Biochemist: A proline stands out at this site, in a target loop rich in proline and glycine. The target is a DUF3592 domain-containing protein from Xanthomonadaceae: MIFLGKPTRAKNALFAALCFLLSGMMFYSWAMFEGIPARTELRPASGRVTWVQDGKYGIKFALDGVPKSFDYASKGNAMGLVHDALSRPDRPVVTVLYDPSNPGGPIYSKDIYYGVFELSIAGKPFRSHVEIAEAWQTDENLAVWLGSFFVLGGIYLAWAAFHNRGAT

The starting binder is a nanobody, numbered sequentially along its chain: QVQLQESGGGLVQPGGSLRLSCAASGSVSSKNVMGWYRQTPGNQRELVATITSGGSIDYADSLKGRFTISRENAENTVYLQMNSLKPEDTAIYYCKYVKLIGPHRNIPYWGQGTQVTVSS

The predicted pose of the binder on its target:
């Protein structure tokens, strides 16, 4: 629903409070982000890609001879490059480093996917652990910009509630 | 909230065997990962083995072939069979239950640990 009524002191104060709450959640998310798993905690798996599926939260795929499914999370701007590399018709050998301790997957599905934190194609590095770590950090840093936006919006709405009085 | 009950630790001579078990109860889920970790004093906790509710298994490279993880999904219970035990396997063994609640979100629960001692 689009806001249709006149601004009032109560509405401005409510929206200011919501802005500060959202800002707090955004800054908390950013402050608590500890990065991706250390490279020493990851395990390798290799094989030729058997299937690739783009999803809202990442690229899902599997490797021949590996009884696990993998997820390259949609962080940063390399999704298209990764999709194209995994979909190559010559099906090169792909090596991933995955986290065996904390896999994920959609809650409405039985499927479990292992997060990928390094990707090599035909024995050559394609997405390094550092590059993936930076992609995750870049997306988390967006929370600072969103939090700042909500701080400023909250300050404006609080000021408007105090000075404008509005229709009560 | 998940509670973990560990059992099966103890003292054993080198070359011997032990079977650890861990039963999860409370707000368990059908989509989870159970596993075993071990820790010696002054060191970080290290992975021993994991098994998903779908049956996917991982072992630490140095333990492959000696240790076997299995699970009973109906009882939310995981087992670790430890064979050919060496003194370097002496550690506190912790059960871990990971409840999968989203694409990139989970909740880990840890057991209290059970001591395994391998000495002559």
């Amino acid at each position: 629903m689009i806001f249709l009524g006149k601004p009032t002191r109560a509405k401005n104060a409510l929206f200011a409070a919501l802005c500060f709450l959202l800002s707090g959640m955004m800054f908390y998310s950013w402050a608590m982000f500890e990065g991706i798993p250390a490279r020493t905690e990851l395990r390798p798996a290799s094989g030729r890609v058997t299937w690739v599926q783009d999803g809202k939260y990442g690229i899902k795929f599997a490797l021949d001879g590996v009884p696990k499914s993998f997820d390259y999370a949609s962080k940063g701007n390399a999704m298209g490059l990764v999709h194209d590399a995994l979909s190559r018709p010559d099906r090169p050998v792909v090596t991933v480093l995955y986290d065996p301790s904390n896999p994920g997957g959609p809650i409405y599905s039985k499927d479990i996917y292992y997060g990928v934190f390094e990707l090599s194609i035909a024995g050559k590095p394609f997405r390094s652990h550092v590059e993936i770590a930076e992609a995750w950090q870049t997306d988390e840093n967006l929370a600072v910009w969103l939090g700042s936006f909500f701080v400023l919006g909250g300050i404006y709405l609080a000021w408007a509630a105090f000075h404008n009085r509005g229709a009560t | 909230q998940v509670q973990l009950q560990e059992s099966g630790g103890g003292l054993v001579q080198p070359g011997g065997s032990l079977r650890l078990s861990c039963a999860a109860s409370g707000s368990v889920s059908s989509k989870n990962v159970m596993g075993w970790y071990r820790q010696t004093p002054g060191n970080q906790r290290e992975l021993v083995a994991t098994i998903t509710s779908g049956g996917s298994i991982d072992y630490a490279d140095s333990l492959k072939g000696r240790f076997t993880i299995s699970r009973e999904n109906a009882e939310n219970t995981v087992y670790l069979q430890m064979n050919s035990l060496k003194p370097e396997d002496t550690a506190i063994y912790y059960c871990k239950y990971v409840k999968l609640i989203g694409p990139h979100r989970n909740i880990p629960y840890w057991g209290q640990g059970t001591q395994v001692t391998v000495s002559s």

Structural biologist: That proline is target P103, which meets the binder's V33 and L100. Every structure and outcome here is a computed view of the interface, with no laboratory measurement behind it.

Biochemist: Compare K99L/L100G/H104G, in CDR3, with the starting baseline. Which is predicted to bind more tightly?

Structural biologist: The baseline. The variant has no reliable pose. K99 has no steady contact, but L100 packs against target P103 and I112, while H104 packs against target Y57 and A73 and hydrogen-bonds to D71. Losing those side chains may matter, though the substitutions aren't separated.

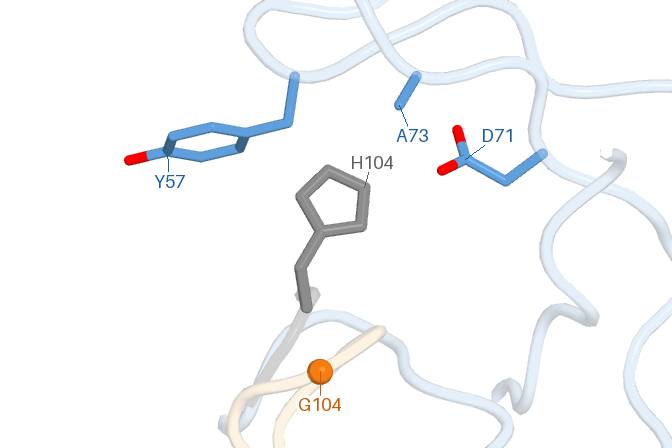
H104G, laid onto the earlier pose near target Y57, D71 and A73, with the old side chain gray, the new orange and target residues blue. Only one of the repeated predictions is pictured each time, with dashes for its possible hydrogen bonds; the text goes by what most predictions agree on, which may be fewer bonds.

Biochemist: Would G102M, in CDR3, leave binding unaffected?

Structural biologist: No, predicted binding rises sharply, making this the baseline. The glycine grazes the target loop and the methionine has no steady contact, so I infer that CDR3 is reshaped. Binder H104 trades target Y57 and D71 for F33, while binder R105 gains a hydrogen bond to target S29 and a salt bridge to E140.

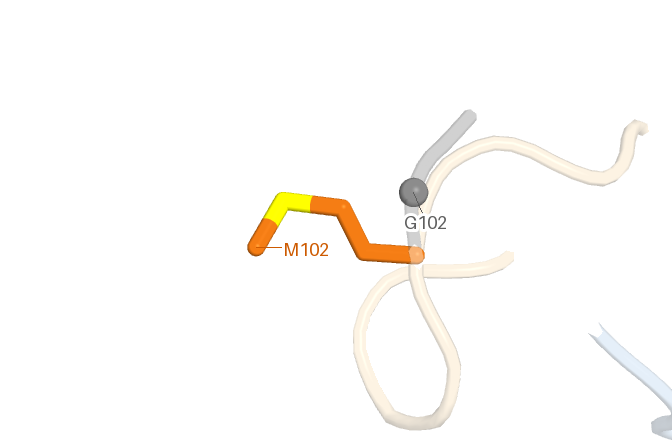
G102M, with the old binder laid onto the new pose and no target residue close enough to draw.

Biochemist: What does G54A/D58H/K96Q do to binding?

Structural biologist: It is predicted to become much weaker, with no dependable pose. G54 and K96 only brush the target, whereas D58, in CDR2, forms salt bridges with target R43 and K68 and a hydrogen bond with Y98. I suspect the lost charge, but can't isolate it here.

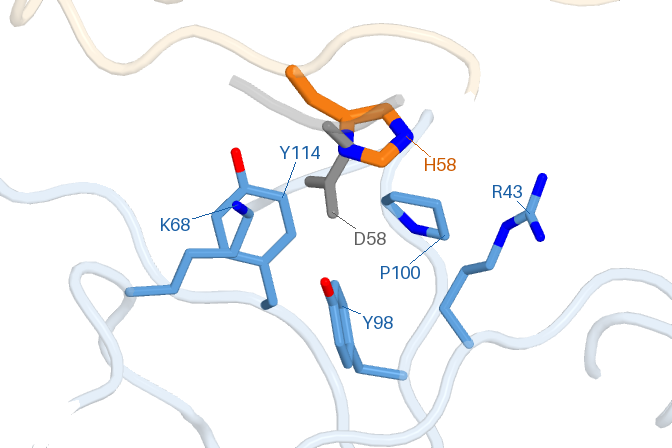
D58H near target R43, K68, Y98 and P100.

Biochemist: True or false: K96Y/L100I/P108K, in CDR3, binds less tightly than the baseline.

Structural biologist: False; it is predicted to bind more tightly, and all three carry forward. Y96 packs against target S101, which the lysine only grazed. I100 keeps target I112 and exchanges P103 for G104, and K108 brushes target N102. No single substitution can take the credit.

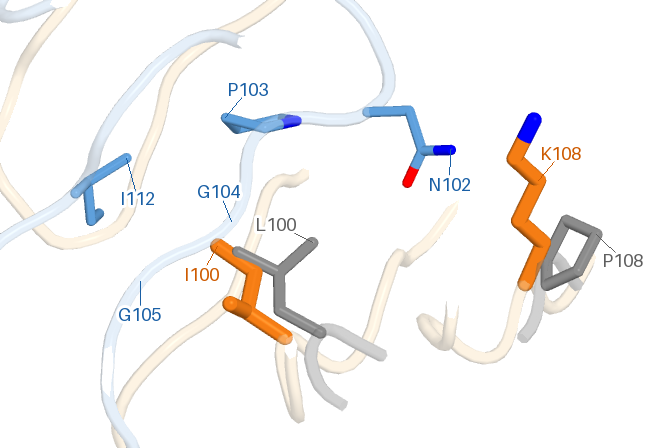
L100I/P108K near target N102, P103, G104 and I112.

Biochemist: Is D58N expected to keep, gain or lose binding?

Structural biologist: Likely to lose a great deal, and no convincing pose emerges. Asparagine is similar in size and can hydrogen-bond, but cannot form the salt bridge to target K68. That suggests the negative charge matters.

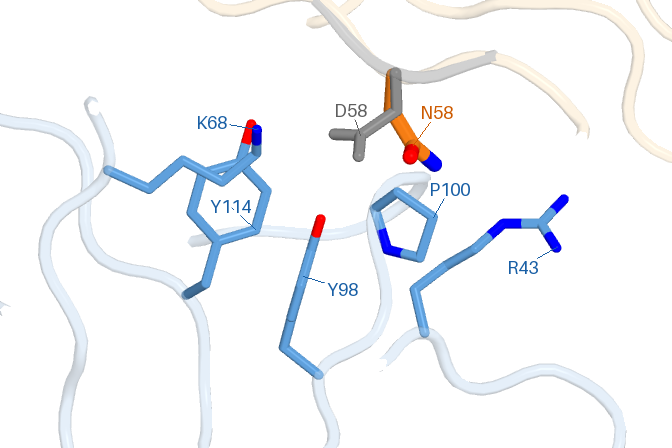
D58N, laid onto the earlier pose near target R43, K68 and Y98.

Biochemist: Which is predicted to bind more tightly, I100T or the baseline?

Structural biologist: The baseline, by far. Isoleucine packs against target G104 and I112, whereas threonine only skims the loop. Both branch at the beta carbon, so the missing hydrophobic bulk is the likely cause.

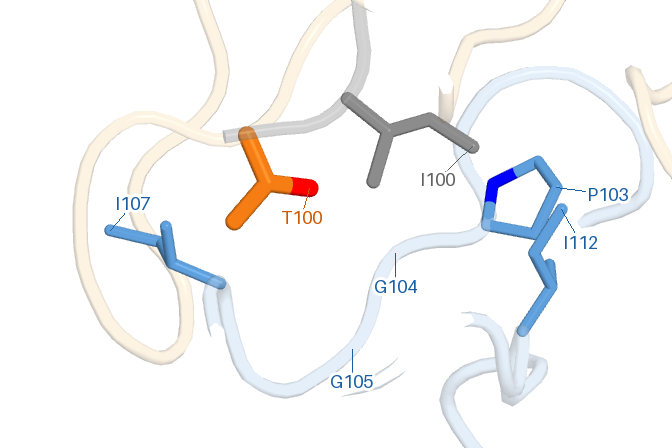
I100T near target G104, G105, I107 and I112.

Biochemist: Is it true that I57A, in CDR2, leaves binding unaffected?

Structural biologist: No, predicted binding drops steeply. The backbone hydrogen bond to target K68 fades to slight contact, and neighboring S56 loses its bond to target Y114. The isoleucine side chain may hold this stretch of backbone in position.

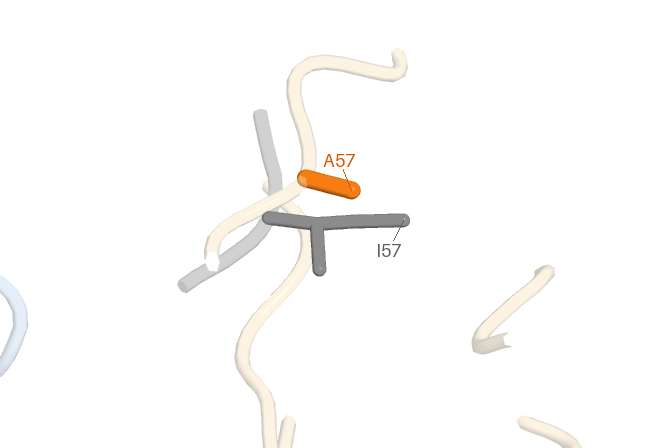
I57A, with no target residue close enough to draw.

Biochemist: What consequence does I101L have, in CDR3?

Structural biologist: Essentially none on predicted binding, and the baseline stays. Both isomers just graze target I107, so their branching probably matters little.

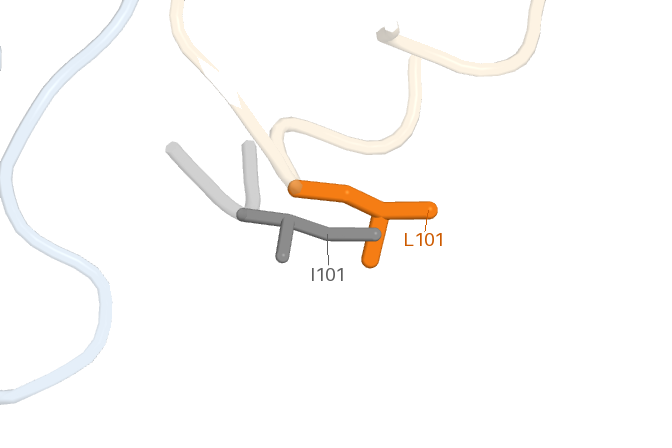
I101L, with no target residue close enough to draw.

Biochemist: True or false: S56Y/Y59W/H104F weakens binding.

Structural biologist: True, and greatly, in the prediction. Y56 gives up the serine's hydrogen bond to target Y114 for packing and hydrogen bonds at P67 and K68. The backbone of W59 bonds to target R43. F104 loses the histidine's current packing against target W136 and only brushes Y57. The new contacts apparently don't compensate, though the blame can't be divided.

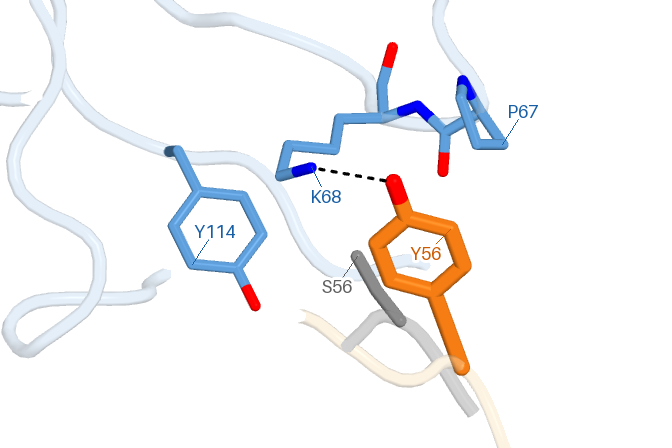
S56Y near target P67, K68 and Y114.

Biochemist: Should N106Y, in CDR3, keep, gain or lose binding?

Structural biologist: It is expected to lose heavily. Asparagine hydrogen-bonds to target N102 and the backbone of P103. Tyrosine bonds to the N102 backbone instead and packs against N102 and G104, while binder I100 loses target I112. The ring may disturb a fit suited to a small amide.

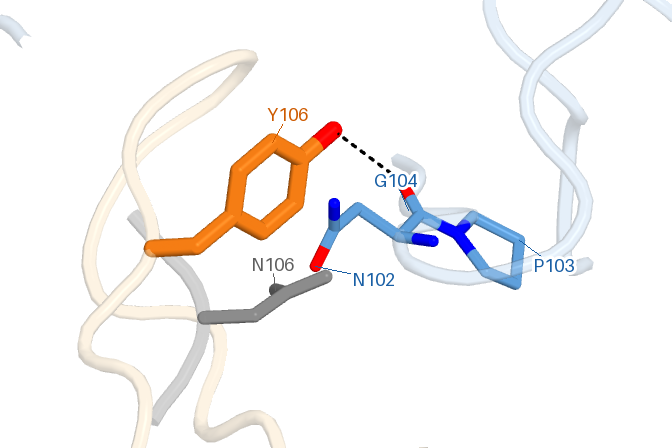
N106Y near target N102, P103 and G104.

Biochemist: Compare K31R/S56D/D58E with the baseline. Which binds more tightly?

Structural biologist: The baseline, by a wide predicted margin. In CDR1, R31 keeps the lysine's hydrogen bonds to the backbone of target G105, P106, S109 and D111. E58 forms salt bridges with target R43 and K68. D56 loses the bond to target Y114, but the contacts don't clearly explain so large a drop.

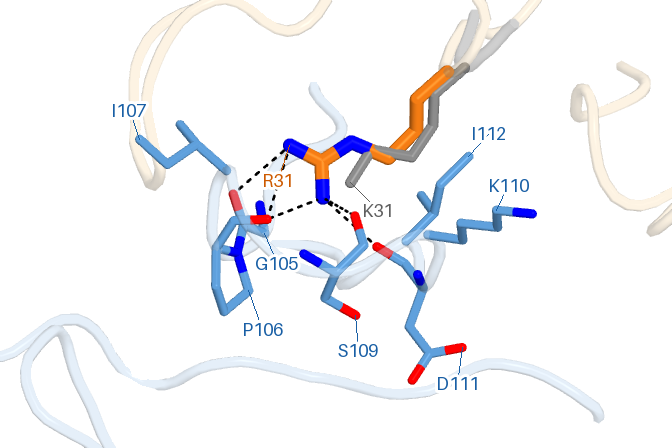
K31R near target G105, P106, S109 and D111.

Biochemist: Would binding be unaffected by K108S?

Structural biologist: No, it is predicted to fall sharply, leaving no reliable pose. The lysine only grazes target N102, so its contacts don't account for this. Its charge or its influence on CDR3 could be involved.

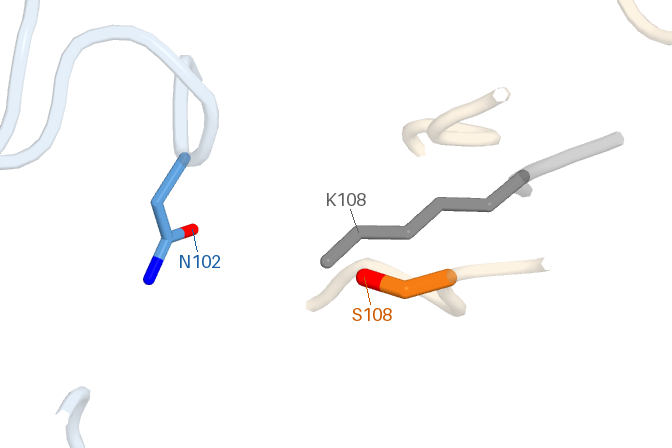
K108S near target N102.

Biochemist: What happens to binding with K31I/T52V/N106V?

Structural biologist: It is predicted to weaken greatly, again without a dependable pose. T52 has only glancing contacts, but K31 and N106 both hydrogen-bond to the target loop, which aliphatic side chains cannot do. Any of the three could contribute.

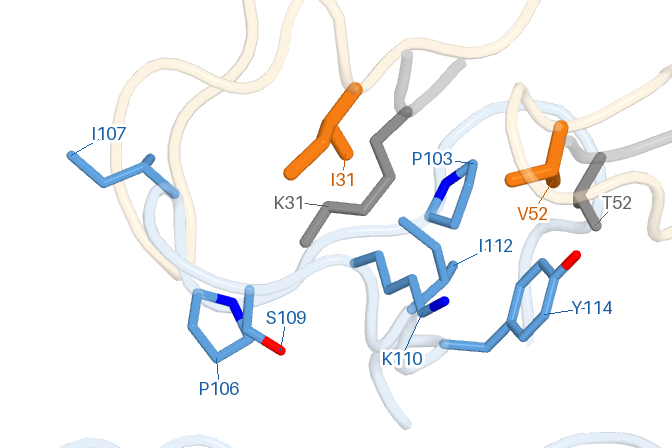
K31I/T52V near target P103, P106, S109, I112 and Y114.

Biochemist: True or false: Y96D binds less tightly than the baseline.

Structural biologist: True, according to the prediction. The ring packs against target S101, while aspartate makes no steady contact, probably because it is too short. Binder S56 also loses its bond to target Y114.

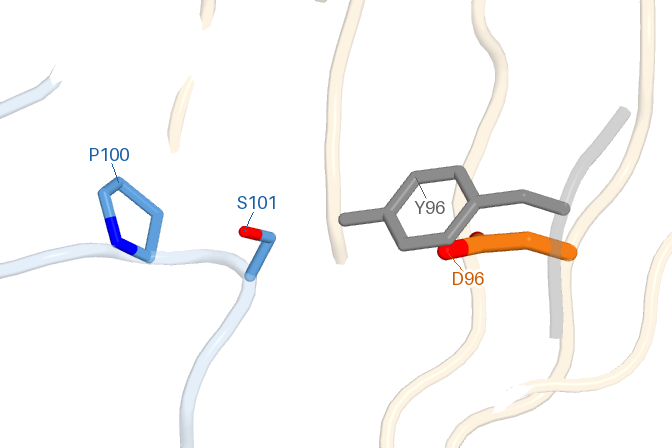
Y96D near target P100 and S101.

Biochemist: Is H104R expected to keep, gain or lose binding?

Structural biologist: Likely to gain, and it becomes the baseline. Histidine packs against target W136. Arginine keeps that, adds F33, P37 and F117, hydrogen-bonds to the backbone of E34 and G35, and forms a salt bridge with D99. Its long chain and charged tip seem to suit aromatic rings beside an acid. Binder R105 also gains contacts with target S29, F33 and E34.

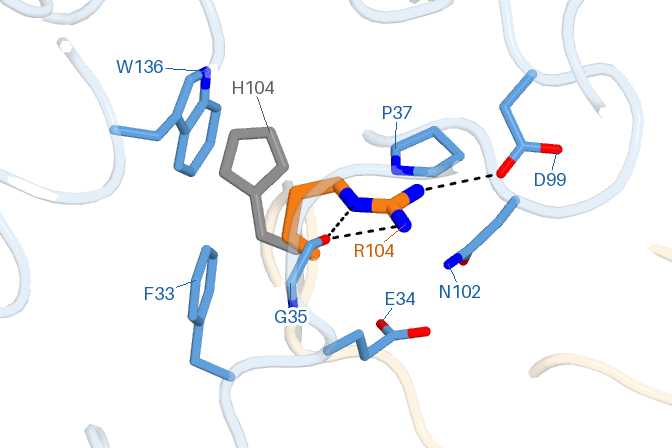
H104R near target F33, E34, G35, P37, D99 and W136.

Biochemist: Which is predicted to bind more tightly, R105W or the baseline?

Structural biologist: The baseline, by far. Arginine hydrogen-bonds to target S29 and E34, packs against M32 and F33, and forms a salt bridge with E140. Tryptophan holds no steady contact, and the pose shifts. A neutral, rigid ring apparently can't replace that reach and charge.

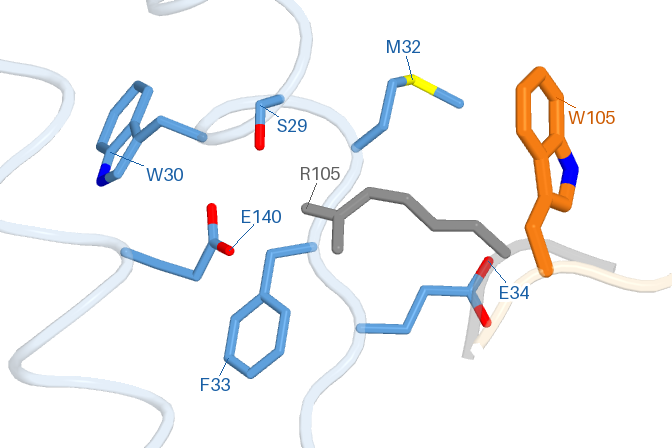
R105W near target S29, M32, F33, E34 and E140.

Biochemist: Is it true that R104W leaves binding unaffected?

Structural biologist: No, predicted binding drops, so the arginine stays. Tryptophan still packs against target W136, but otherwise moves to D71, A73 and G115. The salt bridge to target D99 disappears, and binder R105 loses contacts too. Packing alone seems insufficient here.

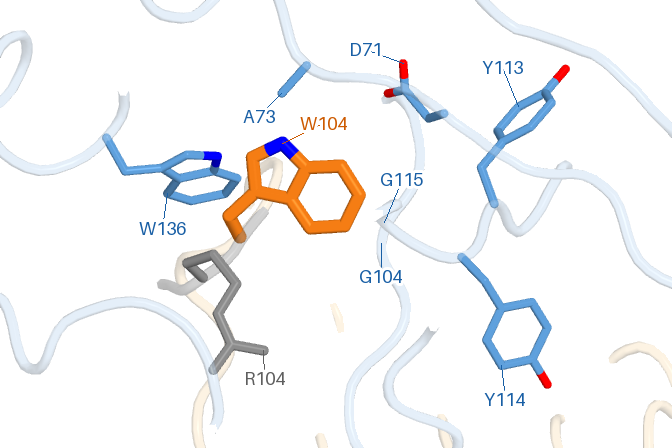
R104W near target D71, A73, G115 and W136.

Biochemist: Which design is best overall?

Structural biologist: K96Y/L100I/G102M/H104R/P108K, which has a confidently modelled interface and is predicted to bind far more tightly than the start: QVQLQESGGGLVQPGGSLRLSCAASGSVSSKNVMGWYRQTPGNQRELVATITSGGSIDYADSLKGRFTISRENAENTVYLQMNSLKPEDTAIYYCYYVKIIMPRRNIKYWGQGTQVTVSS

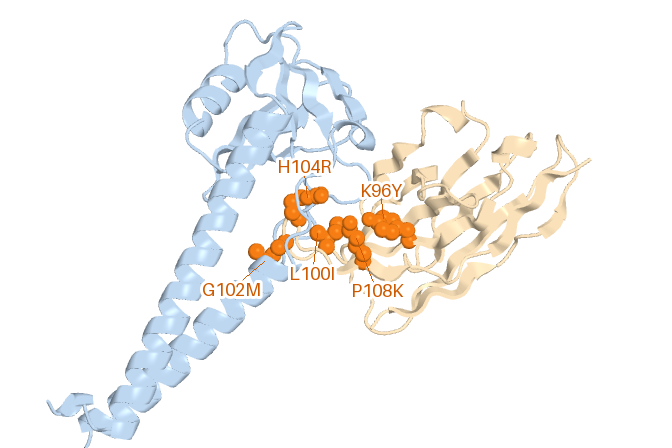
The final complex, with the target pale blue, the binder pale orange and side chains that differ from the start as orange spheres.

Biochemist: What does this target want from a binder?

Structural biologist: The predictions favor arginines at binder 104 and 105, packing against target F33 and pairing with D99 and E140, respectively. They favor aspartate at binder 58, facing target R43 and K68. Along the target's proline-rich loop, they favor a sizeable aliphatic residue at binder 100, tyrosine at 96 and asparagine at 106. Binder K31 bonds extensively to that loop's backbone, though it is never changed alone.

Binder M102 and I57 seem to help indirectly, and K108 is worth keeping; in the final model it forms a salt bridge with target E34. The predictions argue against neutralizing binder 58 or 108, shrinking 57 or 100, putting aspartate at 96, or replacing R104, R105 or N106 with a bulky aromatic residue.